# Side-chain changes in a minibinder against a YpoC-like domain-containing protein

The starting design was a 65-residue minibinder that laid its second and third helices against a mostly helical surface of its target, a YpoC-like domain-containing protein. Every structure and binding outcome described here was computed, and none was measured.

Target sequence: MKEELIVLEASIDEAIKNRKMKQKENQQKIDRYYQLLIDILNEINEIDSTDRQLDYDKKPLNFNDRIEYFESHKYQYMGYEQIKTMMKEVLKLKAVHDLKKKK

Starting design: MNEKVRREVEKFLRIFKGRDYKDEDEKRSEFFKLMNKVNKKLNKEEQEEVNEIFEKLYEKYILGR

Predicted complex (target, then binder):
């Protein structure tokens, strides 16, 4: 897991626990976490872009429904938890991708 | 408590607990899929109520708290 992801997750988890998700600085951390998810998704699908694509070959289970919920509930506990669980899936896909890239 | 919210949560629980899951990723994915279906049936005020309930259900059935 990248060091930035570890720091962001810890900070966002703390903000949710302390009910501080209405603060703009904490909302910006979720926005960054989302961008990291998209960056990794694009990387493992070999897409040279910073934008979310309409479809991916390699993606989390039920990605479209889950990301739609996140976009409508971005700064709420259940929105963050949904994207956090998708990140776990994406990191597993990245591990497979990186192994293939080595050979 | 809104009666529609109560009915949808009870239906959610029956379906979610009645399924077999191969791994934790499938279980989490199905939790959110079913939750999203409930949200689509509800208006904005009802969604706020049910999402607080889903926070507790997520902690209990997904996180084991």
């Amino acid at each position: 897991m990248k060091e930035e992801l570890i720091v962001l997750e810890a900070s966002i988890d703390e903000a949710i626990k302390n009910r501080k998700m209405k603060q703009k600085e904490n909302q910006q951390k979720i926005d960054r976490y989302y961008q990291l998810l998209i960056d990794i998704l694009n990387e493992i699908n070999e897409i040279d872009s910073t934008d979310r694509q309409l479809d991916y070959d390699k993606k989390p289970l039920n990605f479209n429904d889950r990301i739609e919920y996140f976009e409508s509930h971005k700064y709420q506990y259940m929105g963050y938890e949904q994207i956090k669980t998708m990140m776990k899936e994406v990191l597993k896909l990245k591990a497979v991708h990186d192994l293939k890239k080595k050979k | 408590m809104n009666e529609k919210v109560r009915r949808e949560v009870e239906k959610f629980l029956r379906i979610f607990k009645g399924r077999d899951y191969k791994d934790e990723d499938e279980k989490r994915s199905e939790f959110f899929k079913l939750m999203n279906k409930v949200n689509k049936k509800l208006n904005k005020e009802e969604q706020e109520e049910v999402n607080e309930i889903f926070e507790k259900l997520y902690e209990k059935y997904i996180l084991g708290r």

On binder helix 2, Phe32 sat among target Met78, Glu81, Gln82 and Thr85, while Met35 and Asn36 rested on target Tyr69. Binder Ser29 hydrogen-bonded to target Asn62, and binder Asp25 formed a salt bridge with target Lys92. From helix 3, Asn51 hydrogen-bonded to target Tyr69, and binder Glu55, Tyr58 and Glu59 together covered target Tyr77, Met78 and Glu81.

## Methionine 35 to glutamate and lysine 40 to isoleucine

The first mutant changed methionine 35 to glutamate and lysine 40 to isoleucine, and predicted affinity was about the same. The binder nevertheless sat differently. Where Met35 had packed against target Tyr69 and Met78, Glu35 formed a salt bridge with target Arg19, and position 40 went from grazing target Asp65 and Glu68 to grazing His73. The new arrangement may have compensated for the lost packing. The starting design was retained.

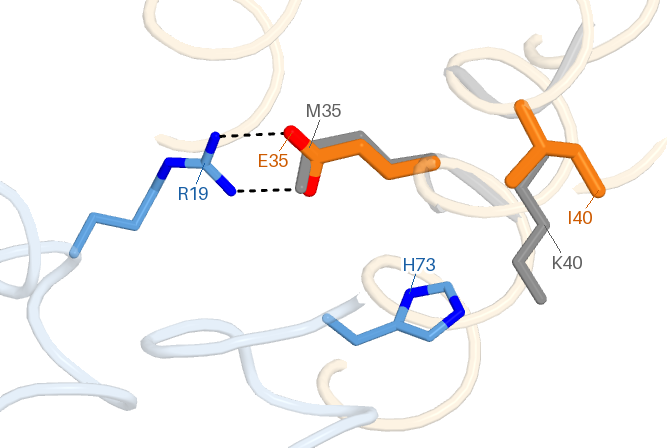
Methionine 35 to glutamate and lysine 40 to isoleucine, with the old binder laid onto the new pose, old side chains in gray, new ones in orange, and target Arg19 and His73 in blue. In every panel, a dashed line is a polar contact in that particular model; the text goes by what most predictions agree on, which may be fewer bonds.

## Phenylalanine 32 to leucine and asparagine 36 to lysine

Changing phenylalanine 32 to leucine and asparagine 36 to lysine was predicted to diminish binding, and the mutant could not be placed reliably. Leucine offers less packing surface than the ring it replaced, and lysine might not reproduce the hydrogen bonds from Asn36 to target Gln82 and the Asp65 backbone. Either could have been responsible.

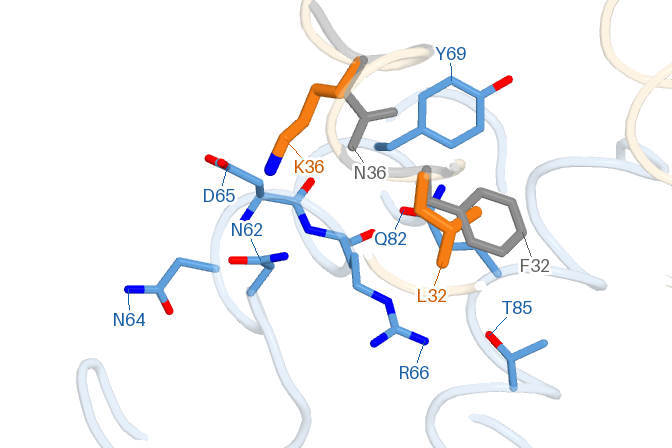
Phenylalanine 32 to leucine and asparagine 36 to lysine, laid onto the earlier pose beside target Asp65, Tyr69, Gln82 and Thr85.

## Glutamate 30 to threonine and asparagine 51 to leucine

With glutamate 30 changed to threonine and asparagine 51 to leucine, predicted affinity was higher. Position 51 traded its hydrogen bond to target Tyr69 for packing on target Met78, a suitable partner for a nonpolar side chain. Thr30 brushed target Asn62, whereas Glu30 had made no steady contact. Binder Ser29, Lys33 and Tyr58 gained packing on target Arg66, Asn62 and Tyr77, respectively, although binder Asn36 lost its bond to target Gln82. Neither change was tested alone, and both were carried forward in the best design so far.

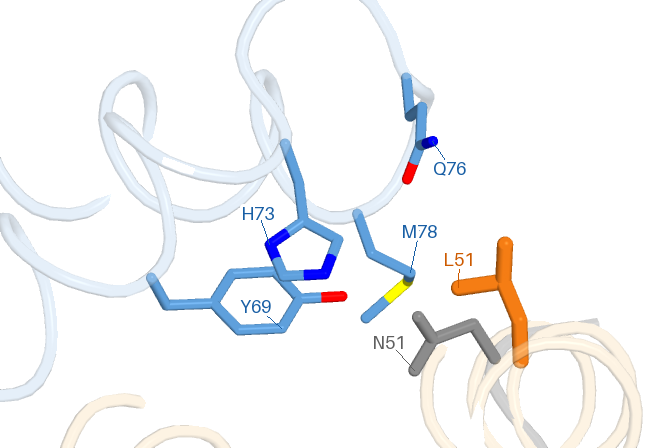
Asparagine 51 to leucine, with target Tyr69, His73, Gln76 and Met78.

## Aspartate 25 to glutamate and lysine 33 to methionine

The pairing of aspartate 25 to glutamate with lysine 33 to methionine was disfavored by the calculation. Asp25 had bridged to target Lys92 while lying against the like-charged Glu89, and binder Lys33 had rested on target Asn62. Methionine may suit that polar neighbor poorly, but without a dependable model of the complex the cause remained open.

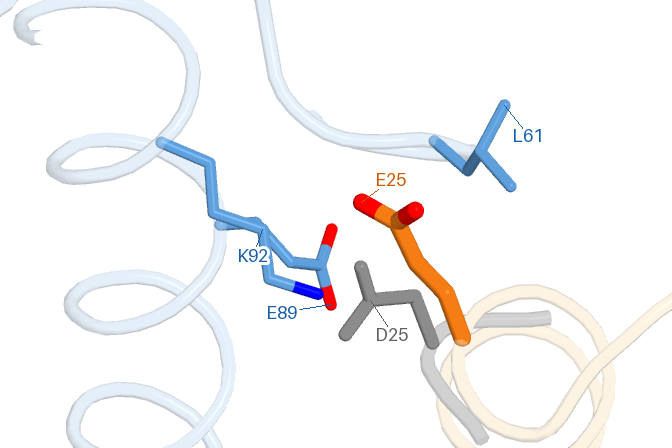
Aspartate 25 to glutamate, with target Leu61, Glu89 and Lys92.

## Phenylalanine 54 to tryptophan and glutamate 59 to glutamine

A mutant combining phenylalanine 54 to tryptophan and glutamate 59 to glutamine had lower predicted affinity than the best design so far, and its placement was uncertain. Phe54 had only skimmed target Met78, while Glu59 had packed against target Tyr77 and hydrogen-bonded to it. The larger ring may have crowded its surroundings, or the neutral amide may have been a weaker partner for the tyrosine.

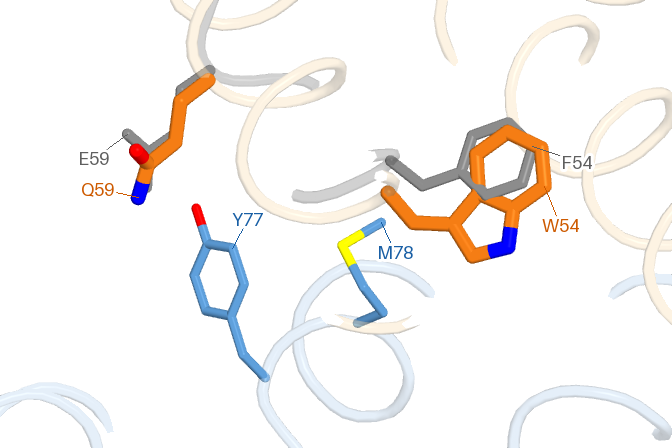
Phenylalanine 54 to tryptophan and glutamate 59 to glutamine, with target Tyr77 and Met78.

## Phenylalanine 32 to tyrosine and glutamate 59 to isoleucine

Together, phenylalanine 32 to tyrosine and glutamate 59 to isoleucine were predicted to diminish binding greatly. No reliable pose emerged. Tyrosine would bring a hydroxyl, costly to bury without a partner, to the ring's site against target Met78, Glu81 and Gln82. The isoleucine side chain could not replace the hydrogen bond to target Tyr77, so both changes may have contributed.

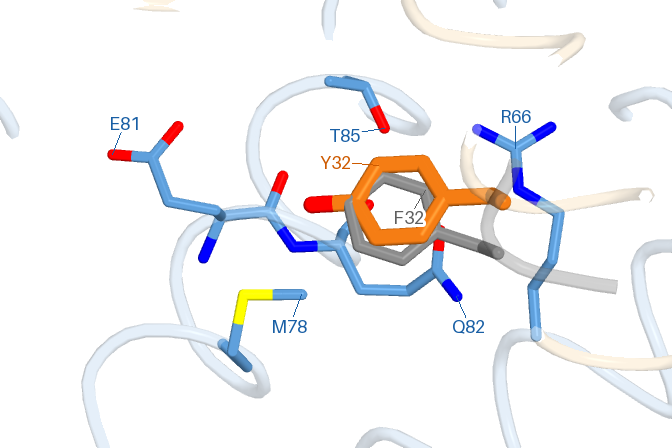
Phenylalanine 32 to tyrosine, with target Arg66, Met78, Glu81, Gln82 and Thr85.

## Arginine 28 to glutamine and serine 29 to asparagine

Changing arginine 28 to glutamine and serine 29 to asparagine left predicted affinity essentially level. Gln28 kept the packing on target Thr85 without placing a positive charge near target Lys92. Position 29 left target Leu61, Asn62 and Arg66 to hydrogen-bond with Glu89. Among other shifts, binder Lys40 gained a salt bridge to target Asp65, and binder Phe32 exchanged target Met78 for Thr85. Gains and losses apparently balanced, and the changes were not kept.

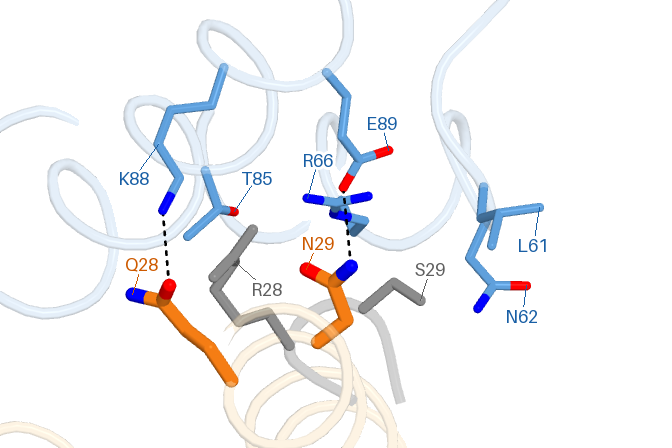
Arginine 28 to glutamine and serine 29 to asparagine, with target Leu61, Asn62, Arg66, Thr85 and Glu89.

## Aspartate 25 to asparagine and glutamate 55 to tryptophan

The mutant carrying aspartate 25 to asparagine and glutamate 55 to tryptophan was strongly disfavored by the calculation and had no well-defined position on the target. Asparagine removed the charge that had paired with target Lys92. Glu55 had lain along target Tyr77 and Met78, where a bulky indole may not have fitted despite the hydrophobic neighbors.

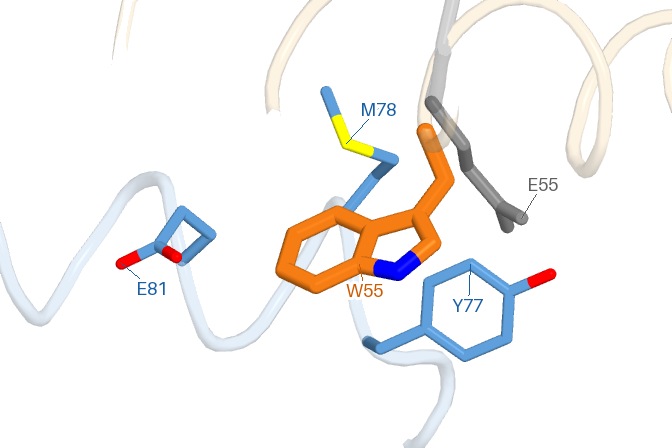
Glutamate 55 to tryptophan, with target Tyr77, Met78 and Glu81.

## Serine 29 to glutamine and asparagine 36 to histidine

After serine 29 was changed to glutamine and asparagine 36 to histidine, predicted affinity was lower. Ser29 had nestled against target Leu61 and Arg66 while bonding to Asn62, and binder Asn36 had packed on target Tyr69. Both replacements were larger, which suggested crowding, although the modelled complex was too uncertain to confirm it.

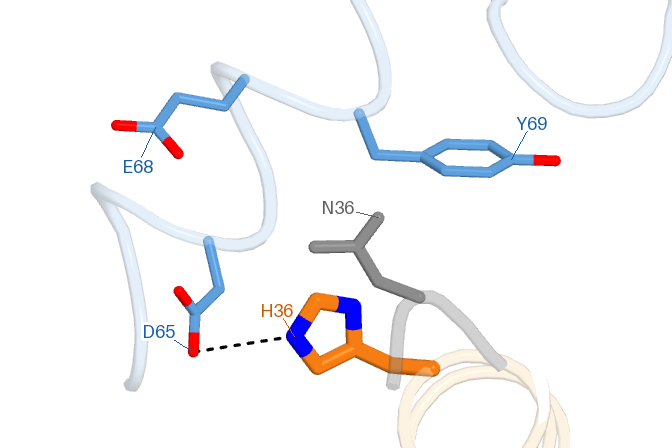
Asparagine 36 to histidine, with target Asp65, Glu68 and Tyr69.

## Glutamate 26 to aspartate and glutamate 55 to serine

Changing glutamate 26 to aspartate and glutamate 55 to serine was predicted to diminish binding and left the pose unresolved. Glu26 had scarcely reached target Leu61, so the likelier cause was that serine was too short to cover target Tyr77 and Met78, though the two changes were not separated.

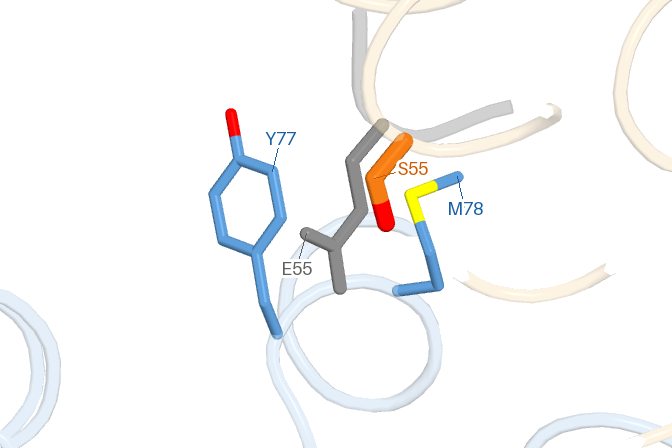
Glutamate 55 to serine, with target Tyr77 and Met78.

## Phenylalanine 31 to methionine and glutamate 55 to aspartate

For phenylalanine 31 to methionine with glutamate 55 to aspartate, predicted affinity was far lower, and no trustworthy complex was obtained. Aspartate kept the charge but lacked a methylene group, hinting that reach toward target Tyr77 and Met78 mattered. Phe31 had made only slight contact with target Met78, but its ring may have supported the binder's own fold.

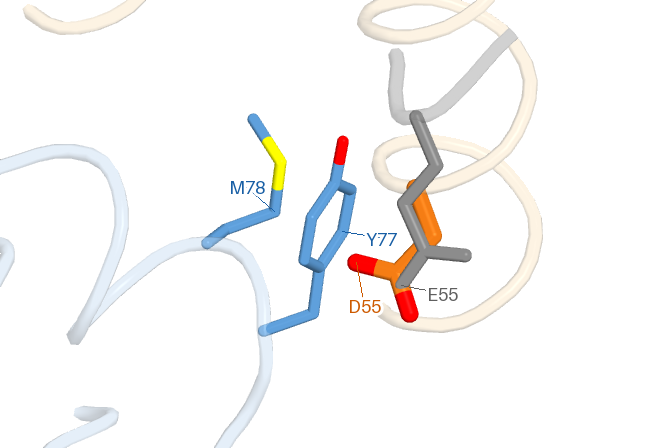
Glutamate 55 to aspartate, with target Tyr77 and Met78.

## Lysine 40 to glutamate and arginine 65 to tyrosine

The combination of lysine 40 to glutamate and arginine 65 to tyrosine was heavily disfavored by the calculation, which could not position the mutant with confidence. In the best design so far, Lys40 formed a salt bridge with target Glu68, so reversing its charge probably introduced repulsion. Binder Arg65, at the chain's end, had merely grazed target Tyr77.

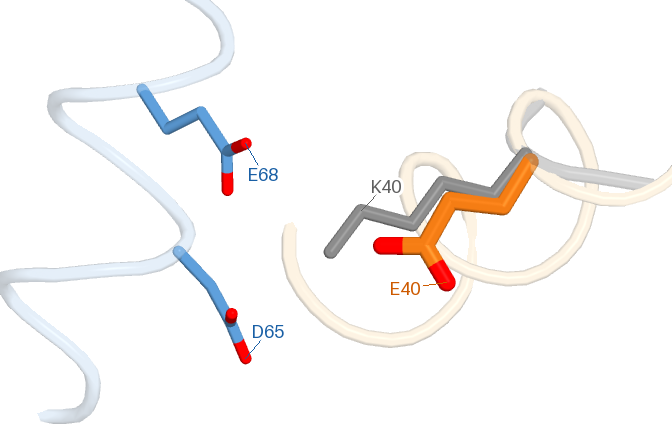
Lysine 40 to glutamate, laid onto the earlier pose beside target Asp65 and Glu68.

## Aspartate 25 to glutamate and methionine 35 to alanine

Changing aspartate 25 to glutamate and methionine 35 to alanine was predicted to boost binding greatly. Both positions lost contacts: Glu25 stayed against target Glu89 without the salt bridge to Lys92, and Ala35 touched target Tyr69 but no longer Met78. Binder Tyr58 and Glu59 also stopped packing on target Tyr77.

The gains lay around position 35. Binder Phe32 now reached target Tyr69, while binder Asn36 packed on target Glu68 and hydrogen-bonded to the Tyr69 backbone. The small alanine may have let helix 2 settle closer. The earlier Glu25 mutant had fared worse, which fitted this reading without proving it, because that mutant also carried a second change. This mutant became the best design so far.

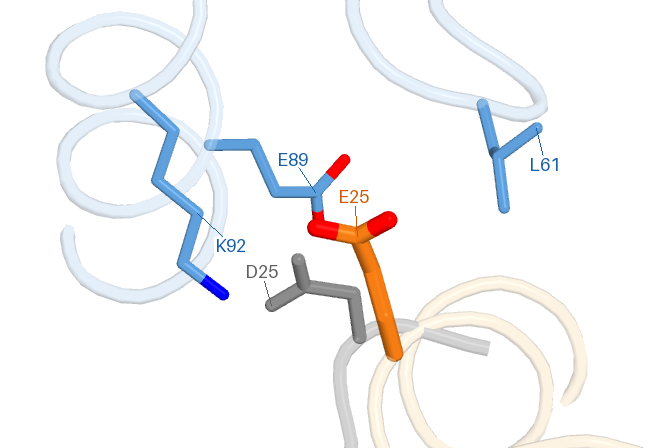
Aspartate 25 to glutamate, with target Leu61, Glu89 and Lys92.

## Arginine 28 to leucine and tyrosine 58 to phenylalanine

With arginine 28 changed to leucine and tyrosine 58 to phenylalanine, predicted affinity was lower. Leu28 still packed on target Thr85, and Phe58 on target Met78 and Glu81. The hydrogen bond to Glu81 disappeared along with the tyrosine hydroxyl, a plausible explanation, although the leucine could also have contributed.

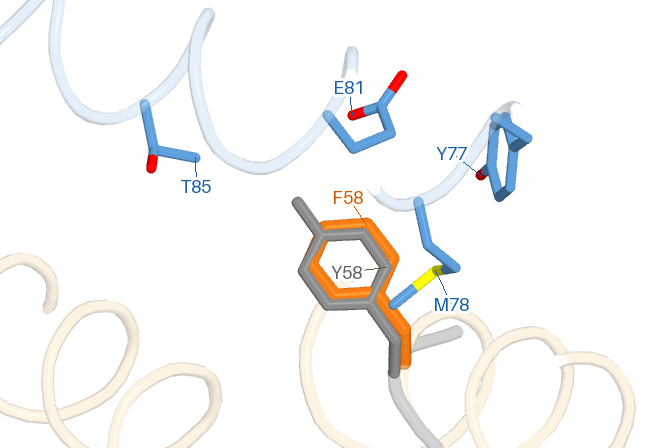
Tyrosine 58 to phenylalanine, with target Tyr77, Met78, Glu81 and Thr85.

## Phenylalanine 32 to asparagine and leucine 63 to isoleucine

Phenylalanine 32 to asparagine, joined by leucine 63 to isoleucine, was predicted to diminish binding sharply and yielded no dependable pose. A small polar amide was unlikely to replace the ring's packing on target Tyr69, Met78 and Gln82. Binder Leu63 had made only glancing contact with target Tyr77 and seemed the less likely cause.

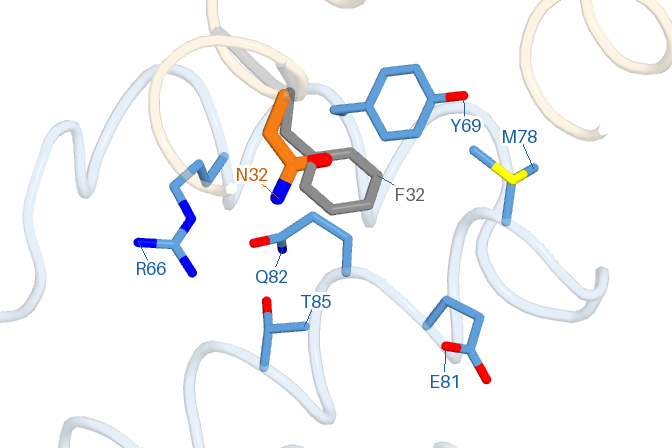
Phenylalanine 32 to asparagine, laid onto the earlier pose beside target Tyr69, Met78, Glu81 and Gln82.

## Alanine 35 to leucine and leucine 51 to phenylalanine

The mutant with alanine 35 to leucine and leucine 51 to phenylalanine was strongly disfavored by the calculation. Leu35 still touched target Tyr69, but binder Phe32 shifted from that ring to target Arg66. Leu51 had by then packed on target His73, Gln76 and Met78; Phe51 lost Met78, and binder Glu48 lost its hydrogen bond to target Gln76. Added bulk at either position may have displaced the neighboring contacts.

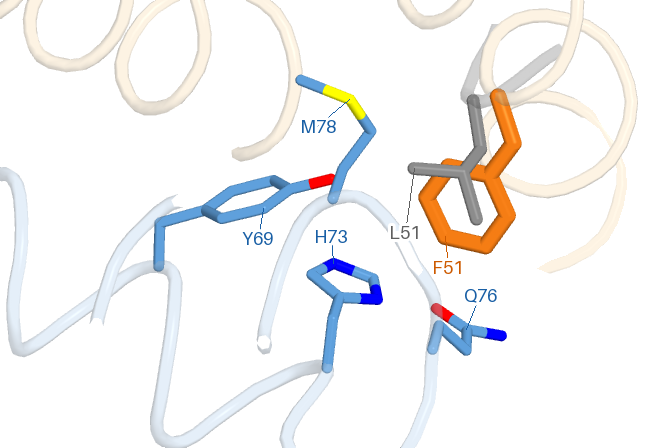
Leucine 51 to phenylalanine, with target Tyr69, His73, Gln76 and Met78.

## The final design and the target's preferences

The best design overall carried aspartate 25 to glutamate, glutamate 30 to threonine, methionine 35 to alanine and asparagine 51 to leucine. Its predicted affinity was far higher than that of the starting design, and its interface was modelled with confidence.

Final design: MNEKVRREVEKFLRIFKGRDYKDEEEKRSTFFKLANKVNKKLNKEEQEEVLEIFEKLYEKYILGR

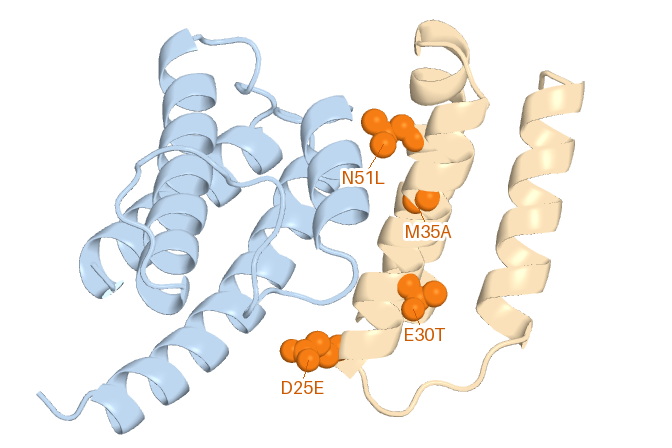
The whole final complex, with the target in pale blue, the binder in pale orange and side chains that differ from the start as orange spheres.

The predictions favored a binder that covered target Tyr69 and Met78 with closely fitting side chains: phenylalanine at 32, a small residue at 35 and leucine at 51. Beside these, they favored the full length of glutamate at 55 against target Tyr77 and Met78, and a tyrosine at 58 able both to pack and to hydrogen-bond with target Glu81. Polar contacts completed the preferred interface, with binder Ser29 at target Asn62, binder Asn36 at target Asp65, Glu68 and Tyr69, binder Lys40 at target Glu68, and binder Glu59 at target Tyr77.

Because every mutant carried paired changes, each positional preference remained an inference. With that limit, the predictions argued against replacing binder Phe32, Glu55 or Glu59, enlarging position 36, adding bulk to Ala35 and Leu51 together, removing the hydroxyl at 58, or placing a negative charge at 40 opposite the target's acidic Asp65 and Glu68.